# Substitutions in a minibinder against a Methylobacterium Omp19 domain protein

The target was an alkaline proteinase inhibitor/outer membrane lipoprotein Omp19 domain-containing protein from Methylobacterium, or possibly one domain of it: MTARLLVALAVLTLAAASPRAAGADPARPRTDAEALGTWTLALDGSYRRCVVTLTSEAASGGHALRFPAGCRRALPILNGLSAWRLEDGALRFLDPEAKPVLDFALAETPGALKAAGSGETYALAPEGPRAAPPLPPVTPVALPQSAPAAKPPPDLWPTPPAAPEGVAGVYALDRYAETETCRLALDPGALRVLEGCRDLGLTVFDPVSWRYESGRLTLIARRGHVVTLLPVGEGRWRREPQVGMAFVLRRVAP

The starting binder had 63 residues: MKYEELEAIIKKLLPFVKTPQQLENFLNQLYDTNETYPEITEKETDKLEKDIIEYYEEEKRKQ

In silico complex, binder last:
């Protein structure tokens, strides 16, 4: 039982305790790339929350933090925020002068990230399960069918339809963590909101027509407002820009 | 859009709001509506928010 045996045991215990792969916890990003996407910011002790987007766009002190203007009403602290940064074991939301306002420590405590701000506590978690990732910008030449052996399910589009006839059909509207709040029929030259729609935002939007051009689906409201959607795979279309409540159309019938 | 139109739509749809998740989604849709239709004032939106929460809390007590 020599110093060499003790060193060998220490090496074996160190190797046996090899650094656990820091689990890919989507709530605890280690890189900017892991932080990108949609997150739910909630005011603790209330029903108030907002889906915010951590983008890769440059901003003062970090990268642009995006959210719909309505979110400023839900969470007034957002009026003072413009950017995000990963720094010193924290995910930080910054004001326009790059001053940290919300500091979400990435400690190993399970659950949503927490930060204090203006005498209140905020929770931050990835929007989840994550909606299908946004497609790259539509470039007609850049979408080869390189994996034909892994056929998508029958209601999926691996590439945008070439013509409006490929878009027509019946769609379910999916929101954050709530599916099929409404059904829409996209007929040639017309849009019908089907009976039993319980979606407030869609009912207020009051869509009456649609068009399809250059890989973009546009819904047109009676009052002239529009929602533009891009294909995101698996038969789904997502509102662009990705601001505000999730707006995902999922084809459910031809 | 007029306030009365929005209120009528909310009253029609509010009985479908059964869970805390559904309430949160419904309120966020109200806030998005205020962005789209600025003729609905912030004061009117605050009243609708209060009425939605009061309805939900009262219905929850009946359970």
């Amino acid at each position: 039982m020599t110093a060499r045996l003790l060193v060998a045991l220490a090496v074996l215990t160190l190797a046996a305790a090899s650094p656990r792969a820091a689990g890919a916890d989507p709530a605890r990003p280690r890189t900017d790339a892991e932080a990108l996407g949609t997150w739910t910011l909630a005011l603790d002790g209330s029903y108030r929350r907002c889906v915010v987007t951590l983008t890769s766009e440059a901003a003062s002190g970090g990268h642009a933090l995006r959210f719909p203007a309505g979110c400023r009403r839900a969470l007034p602290i957002l009026n003072g925020l413009s950017a995000w940064r990963l720094e010193d074991g924290a995910l930080r939301f910054l004001d326009p002068e790059a001053k940290p306002v919300l500091d979400f420590a990435l400690a190993e405590t399970p659950g949503a990230l927490k930060a204090a701000g203006s005498g209140e506590t905020y929770a931050l978690a990835p929007e989840g399960p994550r909606a299908a990732p946004p497609l790259p910008p539509v470039t007609p030449v850049a979408l080869p069918q390189s994996a034909p052996a892994a056929k998508p399910p029958p209601d999926l589009w691996p590439t945008p339809p070439a013509a409006p006839e490929g878009v027509a059909g019946v769609y379910a509207l999916d929101r954050y963590a709530e599916t099929e709040t409404c059904r829409l029929a996209l007929d040639p030259g017309a849009l019908r909101v089907l009976e039993g729609c319980r979606d407030l935002g869609l009912t207020v939007f009051d869509p009456v027509s649609w068009r399809y051009e250059s890989g973009r689906l546009t819904l047109i409201a009676r009052r002239g407002h529009v929602v533009t959607l891009l294909p995101v795979g698996e038969g789904r279309w997502r509102r662009e820009p990705q601001v505000g409540m999730a707006f995902v159309l999922r084809r459910v019938a031809p | 859009m007029k306030y009365e139109e929005l209120e009528a739509i909310i009253k029609k749809l509010l009985p479908f709001v059964k869970t805390p998740q559904q309430l949160e989604n419904f309120l966020n849709q109200l806030y998005d509506t205020n962005e789209t239709y600025p003729e609905i004032t912030e004061k009117e939106t605050d009243k609708l928010e209060k009425d939605i929460i009061e309805y939900y809390e009262e219905e929850k007590r009946k359970q």

The site engaged the binder's three helices. Helix 1 lay against target R198, L200, T203 and V204, helix 2 ran from target Y47 and R49 past M245 to H225, and helix 3 reached target Y47, R48 and R73. All structures and binding outcomes here were computed, not measured. Each design was made from the best one so far, the incumbent, and compared with it.

1. The first design was Q29T/Y31R, both in helix 2. Q29 had touched target R175 and L200 and hydrogen-bonded to the backbone of L200 and G201, while Y31 had rested on target G70, R73 and A74. The pair was predicted to weaken binding and was dropped. T29 kept only its packing against L200, and R31 reached only A74, although binder Q22 gained a hydrogen bond to target E178. Threonine was probably too short for the backbone bonds, and arginine may have been a poor replacement for a ring beside R73.

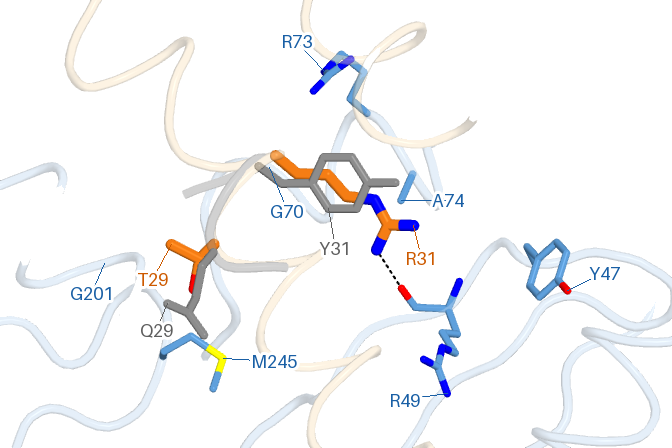
Q29T/Y31R, with old side chains in gray, new ones in orange, and target residues including G70, R73, A74 and G201 in blue. Each close-up shows one of several predicted models, with close polar atoms joined by dashes; the description keeps to bonds found in a majority of the models.

2. E24L replaced a helix 2 glutamate that lay against target Y47 and formed a salt bridge with target R49. The modelled interaction got much weaker, and the starting design remained the incumbent. The variant could not be placed reliably, so there were no new contacts to read. Leucine's shape may have fitted poorly here; the lost charge was not necessarily the cause.

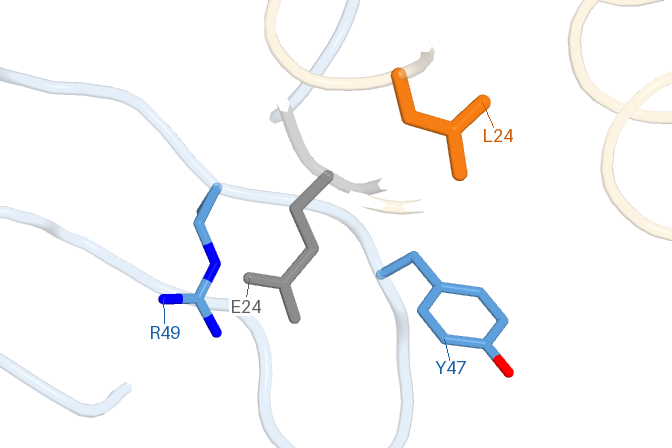
E24L laid onto the earlier design's pose, beside target Y47 and R49.

3. L13W/Q21I changed a helix 1 leucine nestled among target R198, L200 and T203, and a helix 2 glutamine touching target A177. The design was predicted to be very damaging and was set aside. I21 still met A177. W13 reached target C197 and R198 and hydrogen-bonded to T203 but left L200, and binder D32 lost its bond to the backbone of target M245. The indole was plausibly too bulky for leucine's place, though Q21I may have shared the blame.

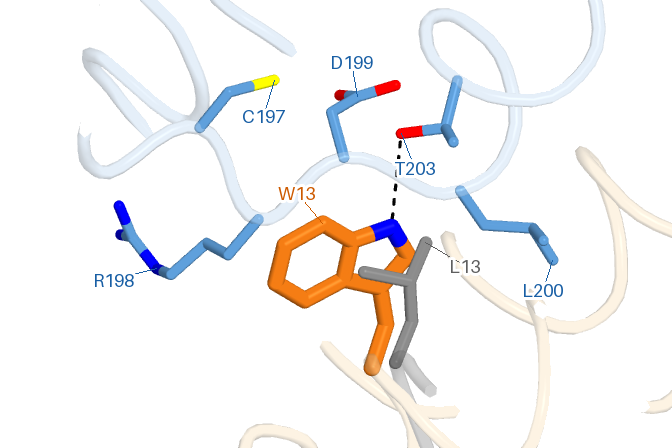
L13W with target C197, R198, D199, L200 and T203.

4. E24L/E49D combined the leucine at position 24 with a shorter acid in helix 3. Binder E24 had paired with target R49, and binder E49 with target R48. This was predicted to weaken binding greatly, and neither substitution was kept. Again no dependable pose emerged. Since E24L alone had been so costly, the design said little about aspartate at position 49.

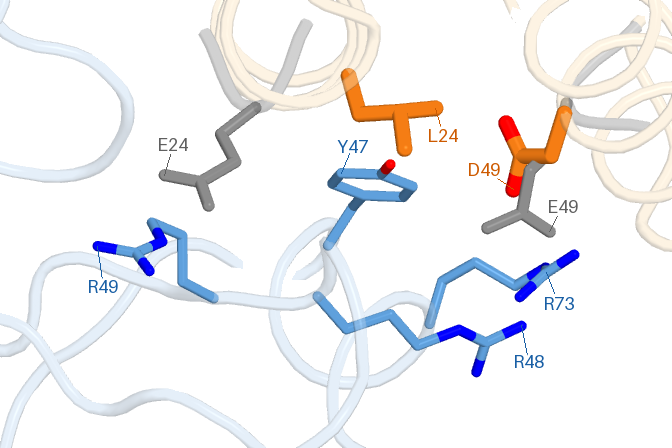
E24L/E49D laid onto the earlier design's pose, with target Y47, R48, R49 and R73.

5. E5W/Y31V replaced the helix 1 glutamate paired with target R223 and the tyrosine covering target G70, R73 and A74. The combination was predicted to be very harmful and was discarded. W5 leaned on target V204 and R223 without the salt bridge, and V31 touched only A74. Hydrogen bonds appeared at binder positions 35 to 37, but binder M1 and I10 came away from target V204 and L200, respectively. The lost charge pair and packing probably outweighed those gains.

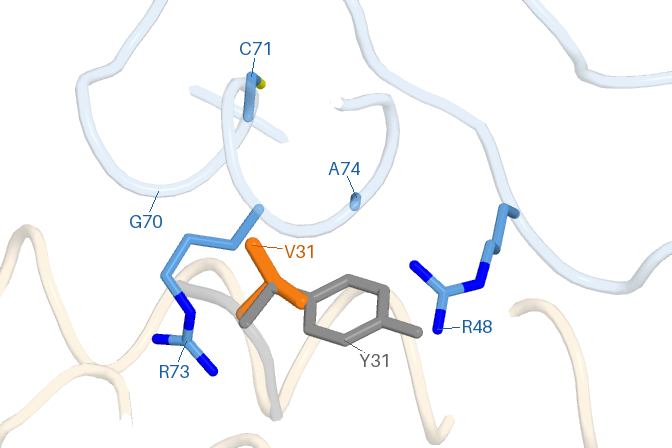
Y31V with target R48, G70, C71, R73 and A74.

6. Q22R/E42D altered two peripheral residues: Q22 in helix 2 only grazed target E178, and E42 in helix 3 had no lasting contact. The modelled interaction got stronger, and this design became the incumbent. R22 formed a salt bridge with E178 and lay against target R198 despite their like charges, while D42 made a backbone hydrogen bond with target R73. Either new polar link could have supplied the gain.

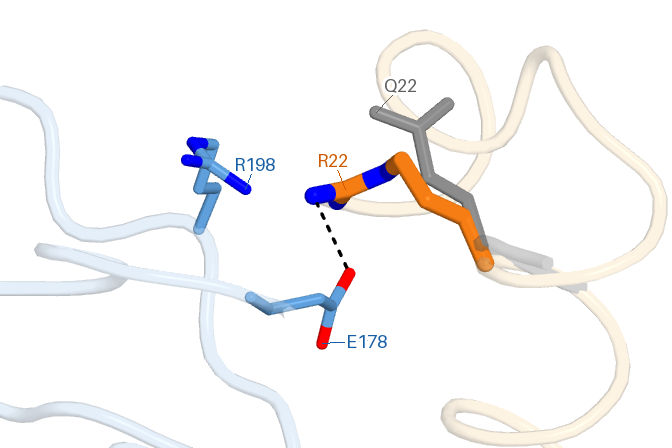
Q22R with target E178 and R198.

7. L13Q put a polar side chain in place of the leucine, which in the incumbent touched target R198 and L200. It was predicted to be damaging, so leucine stayed. Q13 kept R198 and hydrogen-bonded to target T203 and the backbone of D199 and L200, but no longer packed against L200. Binder I9 also lost target V204. The likely lesson was that hydrogen bonds, which must compete with water, did not repay the loss of a snug hydrophobic fit.

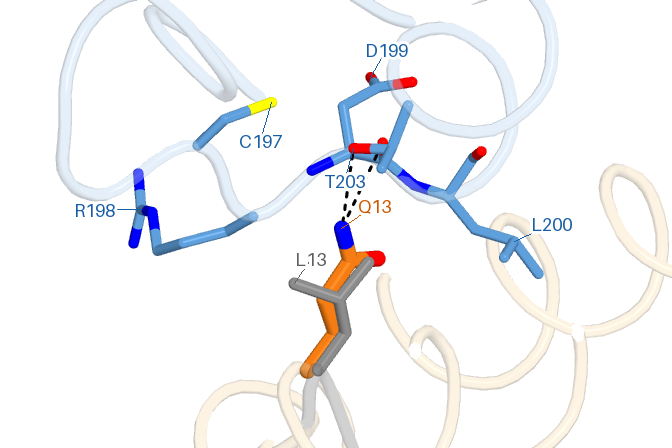
L13Q with target R198, D199, L200 and T203.

8. P20E/D32E placed two glutamates in helix 2. P20 had made no consistent contact, whereas D32 had touched target G244 and bonded to the backbone of target M245. The design was predicted to be advantageous, and both substitutions were carried forward. E20 settled against target Y47, and E32 reached target A69 and M245 and formed a salt bridge with R239. Binder E35 gained a bond to the backbone of target G70, while binder N25 left M245. Longer reach at position 32 plausibly helped, although its effect was not separated from that of replacing proline.

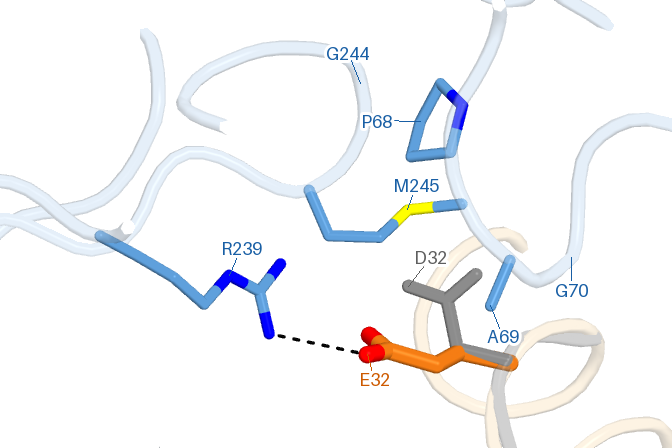
D32E with target P68, A69, G70, R239, G244 and M245.

9. Y31K/E35N changed neighbors on one face of helix 2. Y31 had covered target G70, R73 and A74, and E35 had touched target A69 and bonded to the G70 backbone. The modelled interaction got weaker, and the incumbent stood. Neither new residue held a stable contact, and binder E20 and E24 slipped off target Y47. Releasing this patch may have loosened the helix along its length.

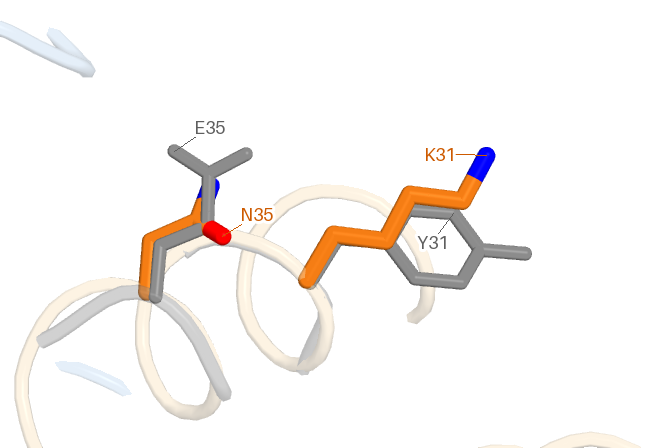
Y31K/E35N with the old binder laid onto the new pose and no target residue near enough to draw.

10. N34E introduced an acid where a helix 2 asparagine hydrogen-bonded to target R73. It was predicted to be tolerated, with no real gain, and was not adopted. E34 made a salt bridge with R73, but binder E35 lost target G70 and binder E24 lost target Y47. These changes may have cancelled out.

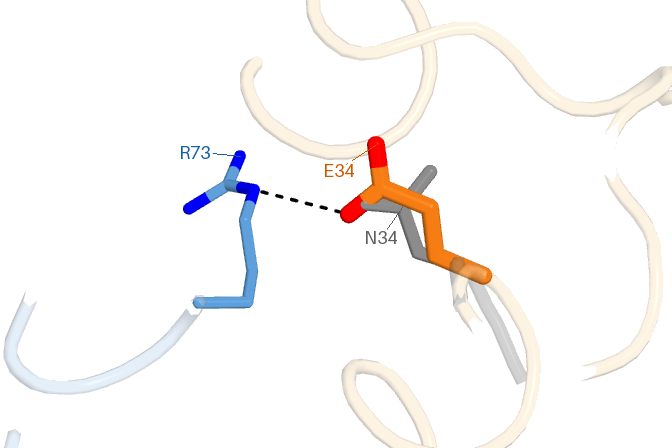
N34E beside target R73.

11. R22E reversed the charge of the arginine that paired with target E178 and sat near target R198. Predicted binding was essentially unchanged, and arginine was retained. E22 paired with R198 and now had E178 as its like-charged neighbor. With opposite charges side by side, the target apparently offered either sign one attraction and one repulsion.

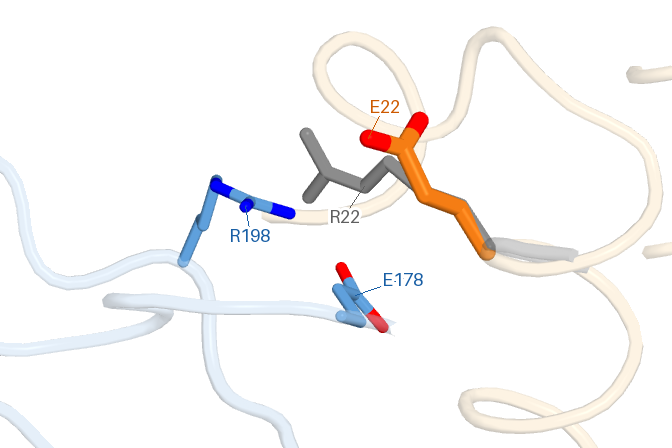
R22E with target E178 and R198.

12. M1I exchanged the binder's first residue, which rested on target V204 and R223. The substitution was predicted to be harmless but no improvement, so methionine remained. I1 touched the same residues, suggesting that either hydrophobic side chain could cover this spot.

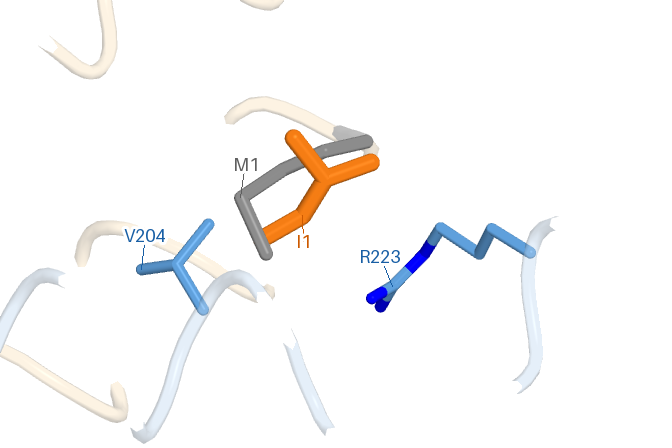
M1I with target V204 and R223.

13. D46E lengthened a helix 3 acid that, in the incumbent, only brushed target R73. It was predicted to strengthen binding and gave a new incumbent. E46 itself had no persistent contact, and the differences lay in helix 2. There N25 met target M245, N28 met target C50, and Q29 hydrogen-bonded to target D199. In exchange, N25 and N28 lost bonds to the target backbone, and Q29 stopped packing against target G201. The effect may have been indirect, but the contacts did not clearly explain it.

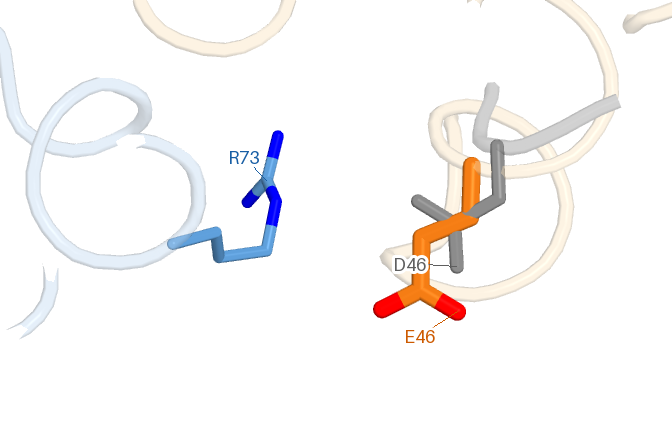
D46E with target R73.

14. F26Y added a hydroxyl to the helix 2 ring lying on target L200. The modelled interaction stayed about level, and phenylalanine was kept. Y26 still lay on L200, so the shared ring was probably what mattered. New salt bridges from binder E20 and E24 to target R130 brought no evident benefit.

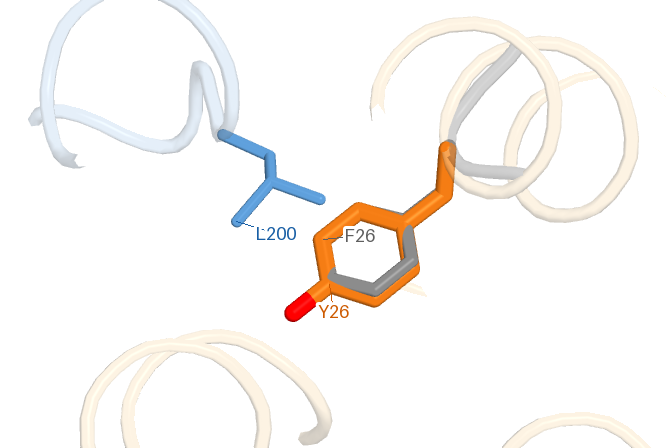
F26Y beside target L200.

15. R22K/E24V changed two salt-bridging residues: R22 had paired with target E178, and E24 with target R49 while also touching Y47. The design was predicted to be tolerated, leaving the incumbent in place. K22 preserved its bridge, and V24 packed against Y47 and R49 without one. The charge at position 24 thus seemed dispensable, at least in this background. Why valine fared so differently from leucine was unclear, since other residues also differed.

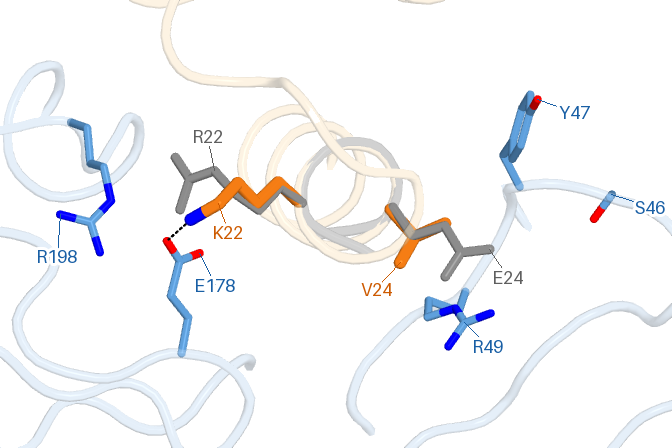
R22K/E24V with target S46, Y47, R49, E178 and R198.

16. F16K/E32D replaced a helix 1 ring resting on target R198 and shortened the glutamate that now touched target P68, G244 and M245 and bonded to the M245 backbone. The pair was predicted to be harmful and was rejected. K16 stayed against R198 and bonded to the backbone of target C197, but D32 scarcely reached M245. This again suggested that length mattered at position 32, though placing lysine beside an arginine may also have carried a cost.

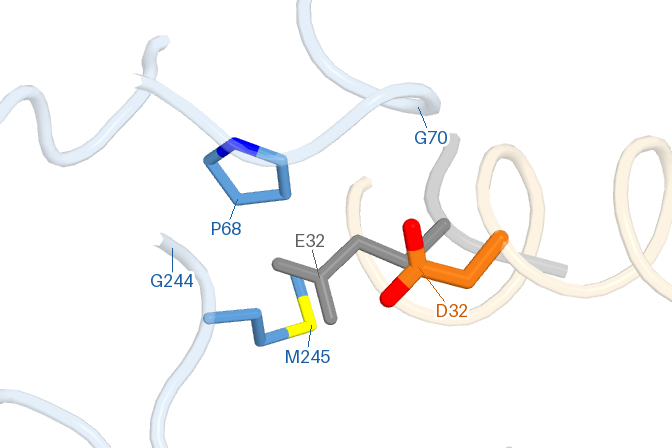
E32D with target P68, G70, G244 and M245.

The best overall was design 13, which carried P20E/Q22R/D32E/E42D/D46E and was predicted to bind far more strongly than the start: MKYEELEAIIKKLLPFVKTEQRLENFLNQLYETNETYPEITDKETEKLEKDIIEYYEEEKRKQ

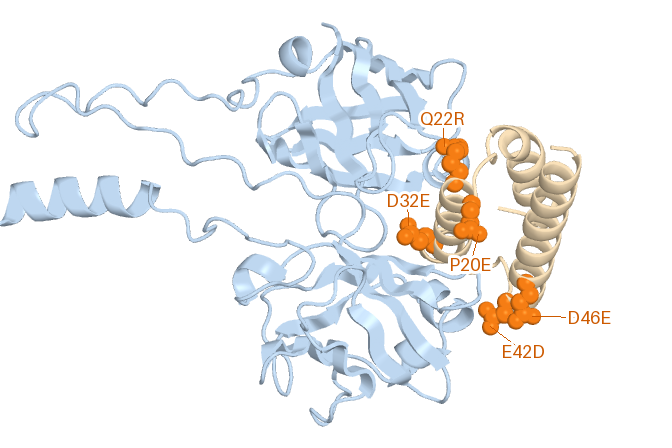
The whole final complex, with the target in pale blue, the binder in pale orange, and side chains that differ from the start as orange spheres.

The predictions favored a binder that covered target L200, T203 and V204 with hydrophobic side chains, supplied here by I9, I10, L13 and an aromatic ring at position 26. Along helix 2 they favored Q29 bonding to the target backbone, Y31 beside target A74, and the longer acid E32 reaching target M245, although each of these was varied only alongside another substitution. In helix 3 they preferred glutamate to aspartate at position 46, despite its lack of a direct contact.

There was more freedom at binder position 22, which accepted either charge, at position 1, which accepted isoleucine, and at position 24, which accepted valine alongside K22. The predictions argued against a polar residue at position 13 and leucine at position 24. With less certainty, they also argued against a bulky residue at 13, losing the ring at 31, shortening the side chains at 29 or 32, and giving up the salt bridge from binder E5 to target R223.